Refining a minibinder against a Pseudomonas ASCH domain protein

The target is an ASCH domain-containing protein from Pseudomonas, possibly represented here by a single domain. The binder is a helical minibinder of 87 residues.

Target sequence: MFTLTLALKGEYFDAIMAGVKQEEYRLVTPYWRKRLEGRIYDAVVLTKGYPKRDDLARRLTLPWQGYRETTITHAHFGEEPVAVFAISVQLPSKPVADWSTAPEDASHVLLTPGSRVCWLKLGAPREVAYWRWPERKVWRRGVDDSDKWLGHMHVEARPTERTVMAGR

Starting binder: QSSLSKAAKEDDIKSIVVDSLELIIKFVILSDKNRKKLIKVLKKKAKKKYKGKTKEIKDKILEAAKKNPEQKDQILLGFFDFLEVLE

A model of the two together, with the target as the first chain:
């Protein structure tokens, strides 16, 4: 299992985080050809400069989405067209929960961009009592103090009969 | 313990935490097949690497999640699979 790490200028990193920039360029060189051709990556890690590994505010991990070879004209490389590898760095869209496949007792679902869904049973307000990956047959107990985390996560409640009727 | 032994122990734990954060994020983005394979390999190694350190590592991962709102969801989701490795 392999990860490609790309260090970026801050402006390019910030543009990717904002969804404005979908490709990161590297000149076609023997070095980059060796790193890309015939290699299978699972993930690409983008860094804002050269942070310590635990500085996650300056790191973004994406699923590997491949690359293409193309020609661009860009002021950074001069006035003439240059051959580049265009590495995909598009932020994946958030998954859509398919509640018809949800466990009957799931109260909520956790969604993140580029992430699989996670079925939840919430306990006391905003506390994860139980959680389950879609491929698992049993619920696992949640962790203590999960309420401090849920306020920063994209969590959706199971649709109610009233919500389903309104959406029709 | 000597001051060198104490410093080496602290560096070992810091290294384990950094490695664990990278693995935790991978658990979320990997395909189901590759994630299961990775968890299986890690279970074989976990008793040696994490023996006597489990609570401290959990606490530091939770601190990292608090400090990194951009990747907090990935850390917390992957942490559930990481608990499976620890048990």
């Amino acid at each position: 299992m392999f990860t490609l790490t790309l260090a970026l200028k801050g402006e390019y990193f910030d543009a990717i985080m904002a969804g404005v920039k979908q490709e990161e360029y590297r000149l076609v060189t023997p070095y980059w050809r060796k790193r890309l051709e015939g290699r299978i990556y699972d993930a690409v890690v983008l860094t804002k400069g050269y942070p310590k590994r635990d500085d996650l505010a300056r790191r973004l991990t994406l699923p590997w989405q491949g690359y293409r070879e193309t020609t661009i004209t860009h002021a950074h490389f001069g006035e003439e067209p240059v051959a580049v590898f265009a590495i995909s760095v598009q932020l994946p869209s958030k998954p859509v929960a398919d509640w018809s496949t949800a466990p009957e007792d799931a109260s909520h679902v956790l969604l993140t961009p580029g992430s699989r869904v996670c079925w939840l049973k919430l306990g006391a307000p905003r506390e994860v009592a139980y959680w389950r990956w879609p491929e698992r047959k049993v619920w696992r107990r949640g962790v203590d103090d999960s309420d401090k985390w849920l306020g920063h996560m994209h969590v959706e409640a199971r649709p109610t009969e009233r919500t389903v009727m309104a959406g029709r | 313990q000597s001051s060198l032994s104490k410093a080496a122990k602290e560096d070992d734990i810091k290294s384990i935490v950094v490695d664990s954060l990278e693995l935790i994020i991978k658990f979320v983005i990997l395909s189901d097949k590759n994630r299961k394979k990775l968890i299986k390999v890690l279970k074989k190694k976990a008793k040696k690497k994490y023996k006597g350190k489990t609570k401290e590592i959990k606490d530091k991962i939770l601190e990292a999640a608090k400090k990194n709102p951009e990747q907090k969801d990935q850390i917390l989701l992957g942490f559930f699979d990481f608990l499976e490795v620890l048990e």

The site spans a strand surface around the target's Ala43, Thr61 and Pro63, a hydrophobic patch including Leu110, Trp131, Trp133, Val143 and Trp149, and charged loops bearing Arg53, Asp54, Arg116, Arg136 and Arg140. Nothing here is measured in a laboratory: all structures and effects on binding are computed.

Each trial makes one or more replacements in the working design, the best so far, and is compared with it.

1. N34Q lengthens the binder's Asn34, which hydrogen-bonds from helix 2 to the target's Asp42. The variant comes out ahead in the prediction and becomes the working design. Gln34 keeps the bond, and the binder's Lys14 gains a salt bridge with the target's Asp54. The longer amide may reach its partner more comfortably, letting the binder settle differently.

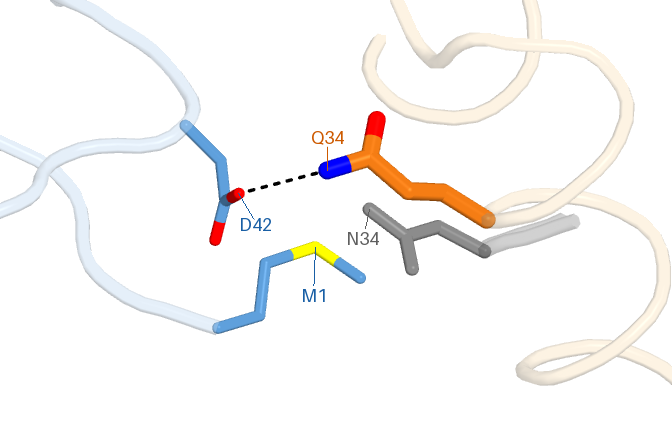
N34Q beside the target's Met1 and Asp42, with the old side chain gray, the new one orange and target residues blue, as in all close-ups. Each close-up shows one of several predicted models, with close polar atoms joined by dashes; the text goes by what most predictions agree on, which may be fewer bonds.

2. V18S replaces a valine in helix 1 that rests against the target's Arg53 and Asp54. In the prediction it falls behind, and Val18 stays. No reliable binding arrangement emerges. Serine is smaller and more polar, so it probably covers the carbon portions of those charged side chains less well.

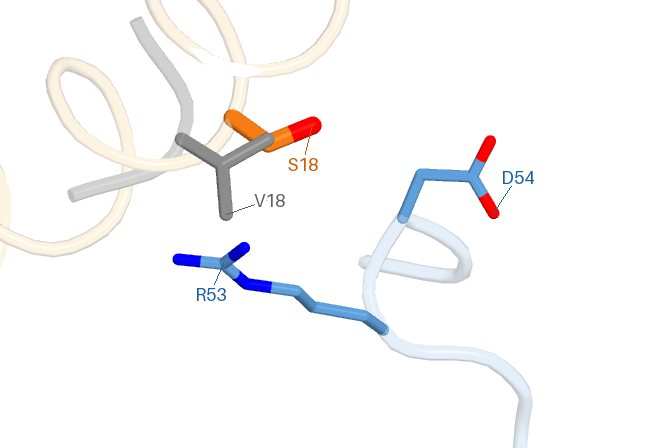
V18S with the target's Arg53 and Asp54.

3. I29L+Q34E changes Ile29, which lies in helix 1 against the target's Ala43, Leu62 and Pro63, and Gln34, the partner of the target's Asp42. The pair comes out far behind in the prediction and is dropped. The binder's placement becomes uncertain. Glutamate would bring a negative charge up to an aspartate, and leucine's different branching may fit the strands poorly; either could be responsible.

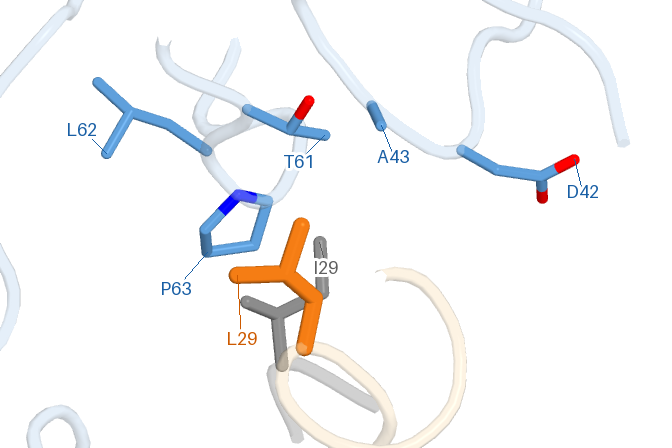
I29L with the target's Asp42, Ala43, Thr61, Leu62 and Pro63.

4. L30F+L83E alters Leu30, a loop residue touching the target's Met1 and Asp42, and Leu83, which grazes the target's Val143 from helix 4. The prediction puts this variant ahead, and both replacements are kept. The binder shifts: Glu83 makes a backbone hydrogen bond with the target's Arg140 and leans on Val143, while Phe30 finds no lasting partner. The binder's Asp32 now hydrogen-bonds to the target's Ser115 and the backbone of Arg116, but Lys14, Val18 and Asp19 lose contacts with the target's Arg53–Asp54 loop. An acid plausibly suits the arginine-rich surroundings of position 83, though neither replacement is tested alone.

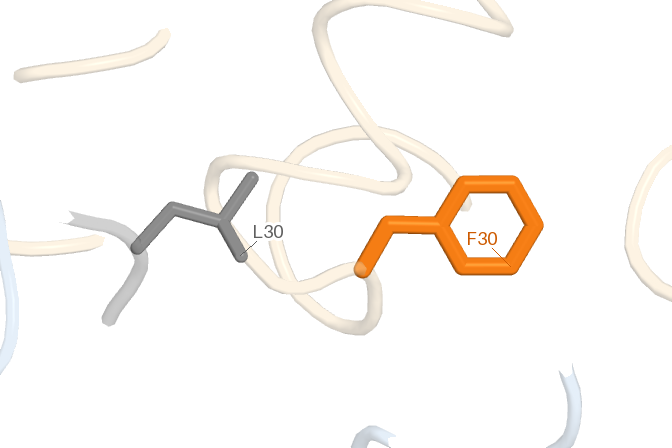
L30F, with the old binder laid onto the new pose and no target residue near enough to draw.

5. V28I+N68V+Q71R involves Val28, which brushes the target's Thr61, and two binder loop residues. Asn68 hydrogen-bonds to the target backbone at Ala57; Gln71 does so at Leu56 and also touches the target's Met17. This set lands far behind in the prediction and is discarded. No dependable complex is modelled. Valine cannot make asparagine's side-chain hydrogen bonds, which may matter, but the other replacements could contribute.

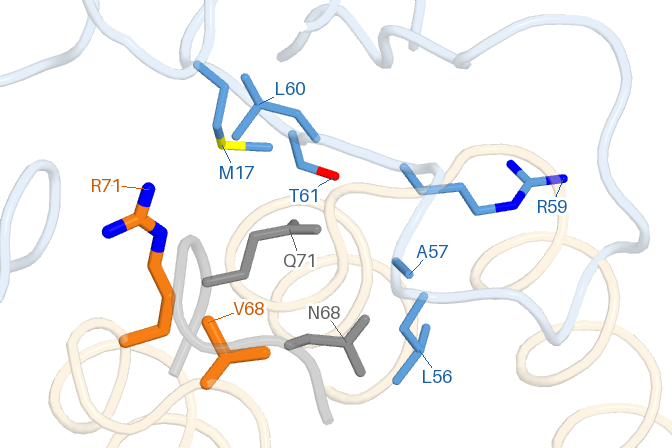
Q71R and N68V laid onto the earlier pose, near the target's Met17, Leu56, Ala57 and Arg59.

6. F80M replaces a ring in helix 4 that nestles among the target's Leu110, Val128, Trp131, Trp133, Val143 and Trp149. The prediction places it far behind, so Phe80 remains. Met80 touches only Trp131. The binder shifts, regaining contact with the target's Arg53 but losing the bonds made by its own Asp32. Hydrophobicity alone seems insufficient: a slender, flexible chain probably cannot fill this pocket as a flat ring does.

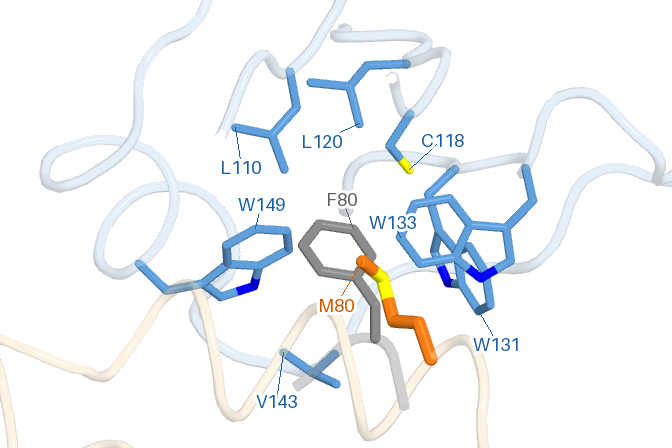
F80M among the target's Leu110, Cys118, Trp131, Trp133, Val143 and Trp149.

7. Q34N restores the original residue where Gln34 now only skims the target's Met1, Thr3, Asp42 and Ala43. The reversal comes out far behind in the prediction and is not kept. The binder no longer has a well-defined position. The result agrees with trial 1 in favoring the longer amide, although such light contacts do not explain its size.

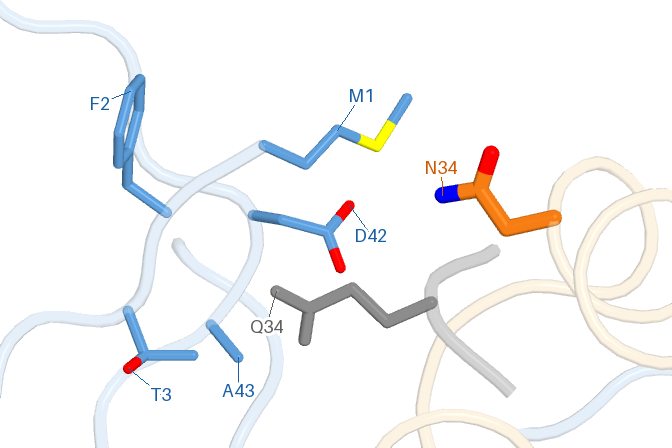
Q34N laid onto the earlier pose, near the target's Met1, Phe2, Thr3, Asp42 and Ala43.

8. E22Y+Q74E+L76Q changes Glu22, which has no regular partner at this stage, and two residues of helix 4. Gln74 hydrogen-bonds to the backbone of the target's Pro113, and Leu76 lies against the target's Met153. Far behind in the prediction, the variant is set aside. Its docking is unresolved. Glutamate cannot donate a hydrogen bond to a backbone carbonyl, and glutamine makes a greasy contact polar, so there are several plausible causes.

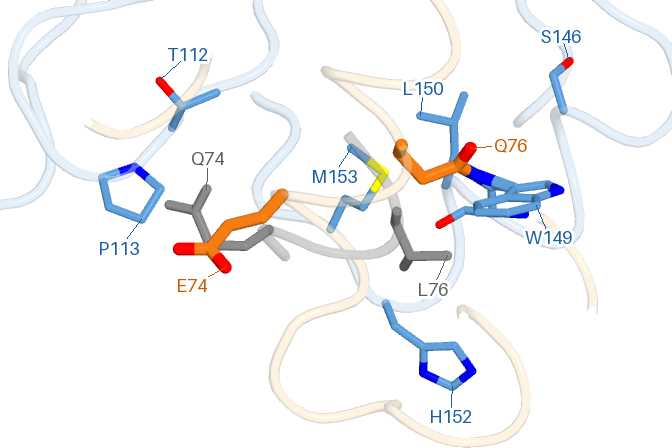
L76Q and Q74E near the target's Thr112, Pro113, Trp149 and Met153.

9. S31R+Q34N replaces the loop residue Ser31, lightly touching the target's Asp42 and Ala43, and shortens Gln34, which skims the same area. The prediction leaves it far behind, and the working design stands. Neither new residue holds a contact. The binder slides, recovering contacts with the target's Arg53 and Asp54 while its Asp32 lets go of Ser115 and Arg116. Q34N alone already fares poorly, so arginine's own effect is unclear, beyond failing to rescue it.

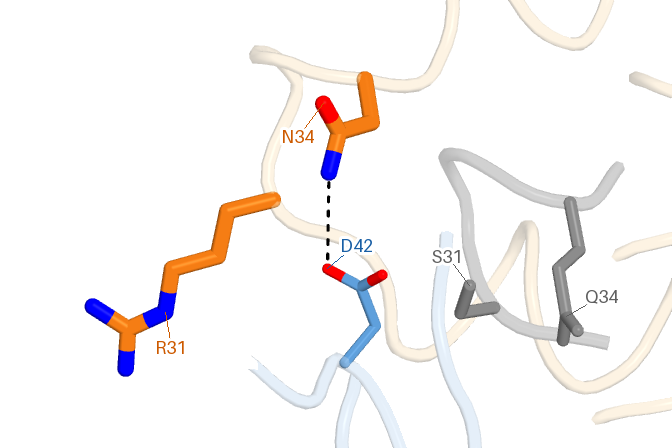
Q34N and S31R near the target's Asp42, with the old binder laid onto the new pose.

10. K58Y+E70W+F79I alters Lys58 in helix 3 and Glu70 in a loop, which graze the target's Asp144 and Met17 respectively, and Phe79 in helix 4, which presses on the target's Val143 and Trp149. Together they trail far behind in the prediction and are dropped. The modelled complex is unreliable. Losing a ring at the hydrophobic patch may hurt, as may adding bulky ones at its margins.

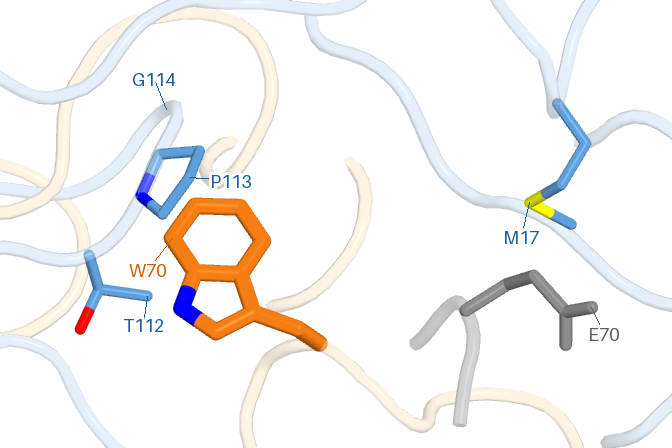
E70W laid onto the earlier pose, near the target's Met17, Thr112, Pro113 and Gly114.

11. E83M+E87R replaces two acids near the binder's C-terminus. Glu83 touches the target's Val143 and has a backbone hydrogen bond with Arg140, while Glu87 forms salt bridges with the target's Arg136 and Arg140. This variant comes out far behind in the prediction, so both acids stay. No clear binding position is found. The likely reason is electrostatic: negative charge disappears and a positive one arrives beside the target's arginines.

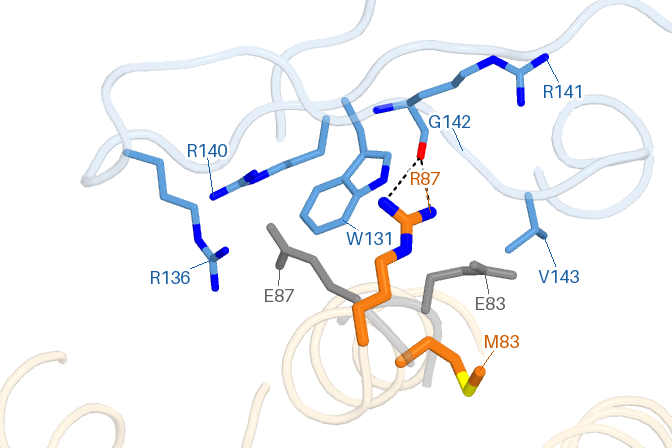
E87R and E83M near the target's Trp131, Arg136, Arg140 and Val143.

12. F80E puts an acid in place of the ring seated among the target's Trp131, Trp133, Trp149 and their nonpolar neighbors. It ends far behind in the prediction and is rejected. The binder cannot be placed with confidence. Beyond losing the ring, as in trial 6, it would probably pay to strip water from a charge in a hydrophobic pocket.

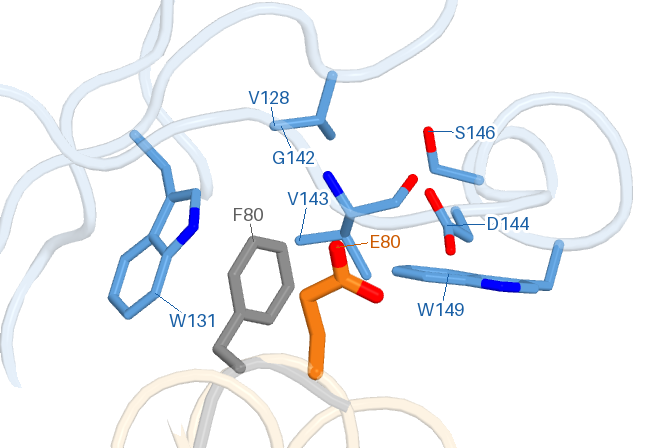
F80E laid onto the earlier pose, near the target's Val128, Trp131, Val143 and Trp149.

13. E22L+I75V+E83R changes the unpartnered Glu22, Ile75 in helix 4, which just reaches the target's Leu56, and Glu83, beside the target's Arg140 and Val143. The prediction ranks the combination far behind, and it is not carried forward. Its orientation on the target is uncertain. Repulsion between the new Arg83 and the target's Arg140 would fit trials 4 and 11, but is not isolated here.

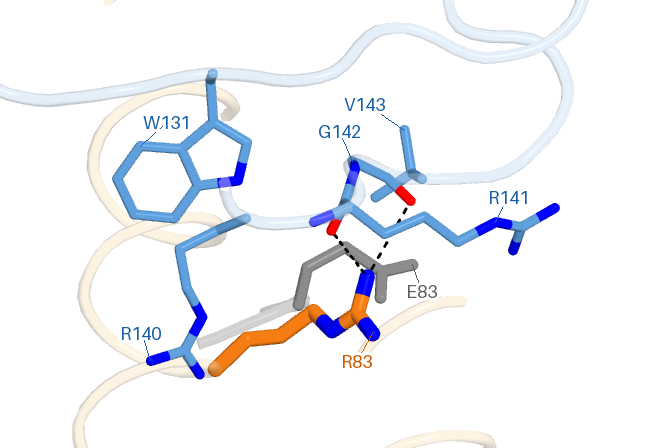
E83R near the target's Trp131, Arg140, Arg141, Gly142 and Val143.

14. F27L+Q71K+K72S involves Phe27 in helix 1, which has no stable target contact, Gln71, which touches the target's Met17 and bonds to the Leu56 backbone, and Lys72 in helix 4, which rests on the target's His152 and bonds to its backbone. The variant comes out ahead in the prediction and becomes the working design. It binds in a different pose. Lys71 hydrogen-bonds to the target backbone at Leu56 and Arg59, Ser72 skims the target's Met153, and Leu27 remains without a partner. Lysine's flexible amine may suit those backbone carbonyls, but the credit belongs to the set.

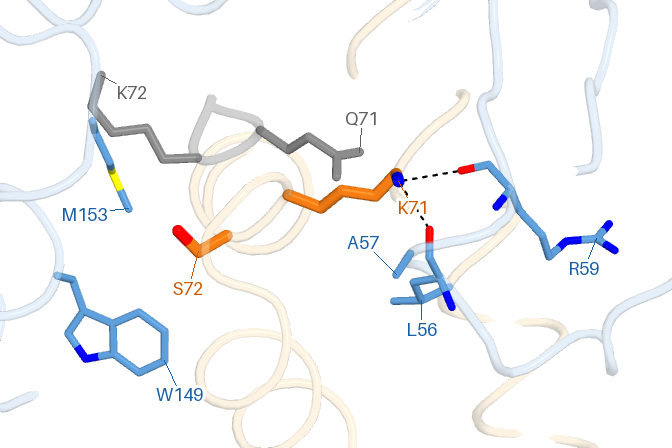
Q71K and K72S near the target's Leu56, Ala57, Arg59, Trp149 and Met153, with the old binder laid onto the new pose.

15. V18S+S31T replaces Val18, again resting on the target's Arg53 and Asp54, and Ser31, now without a steady partner. In the prediction the pair falls far behind, and neither is kept. Ser18 only brushes those target residues, and Thr31 gains no contact. The binder's Lys14, Val28 and Asp73 lose their respective holds on the target's Asp54, Ser115 and Thr112. As in trial 2, poorer packing at position 18 is a likely cause, though S31T may add to it.

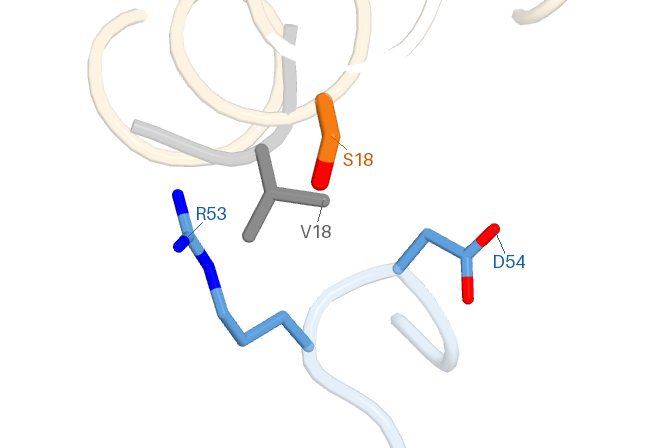
V18S beside the target's Arg53 and Asp54.

The best design overall is that of trial 14, carrying F27L+L30F+N34Q+Q71K+K72S+L83E. It comes out far ahead of the start in the prediction, with a confidently modelled interface.

Final binder: QSSLSKAAKEDDIKSIVVDSLELIIKLVIFSDKQRKKLIKVLKKKAKKKYKGKTKEIKDKILEAAKKNPEKSDQILLGFFDFEEVLE

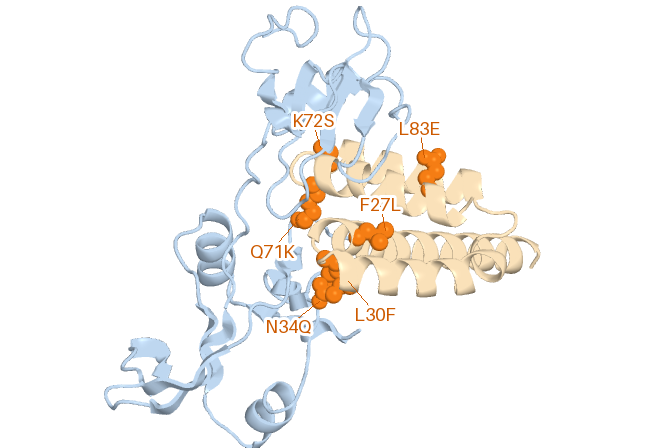
The final complex, with the target pale blue, the binder pale orange and side chains that differ from the start as orange spheres.

For this target, the predictions favor a hydrophobic center on helix 4 with matched polar contacts around it. Single replacements give the clearest guidance: an aromatic ring at binder position 80 against the target's Trp131, valine rather than serine at 18 against Arg53 and Asp54, and glutamine rather than asparagine at 34 facing Asp42.

Other preferences rest on combined replacements or the final model alone. Nonpolar binder residues Ile25, Ile29 and Phe30 cover the target surface around Thr61, Pro63 and Ala43, while Leu76 and Leu77 meet its hydrophobic patch. The binder's acids Asp81, Glu83 and Glu84 pair with the target's Arg116, Arg136 and Arg140, and Asp19 and Glu22 with its Arg53. The binder's Lys14 pairs with the target's Asp54, and Lys71 donates hydrogen bonds to the backbone at Leu56 and Arg59.

The predictions argue against a flexible or charged side chain at binder position 80 and against shrinking 18 or 34. More tentatively, they disfavor an acid facing the target's Asp42 and positive charge near its Arg136 and Arg140.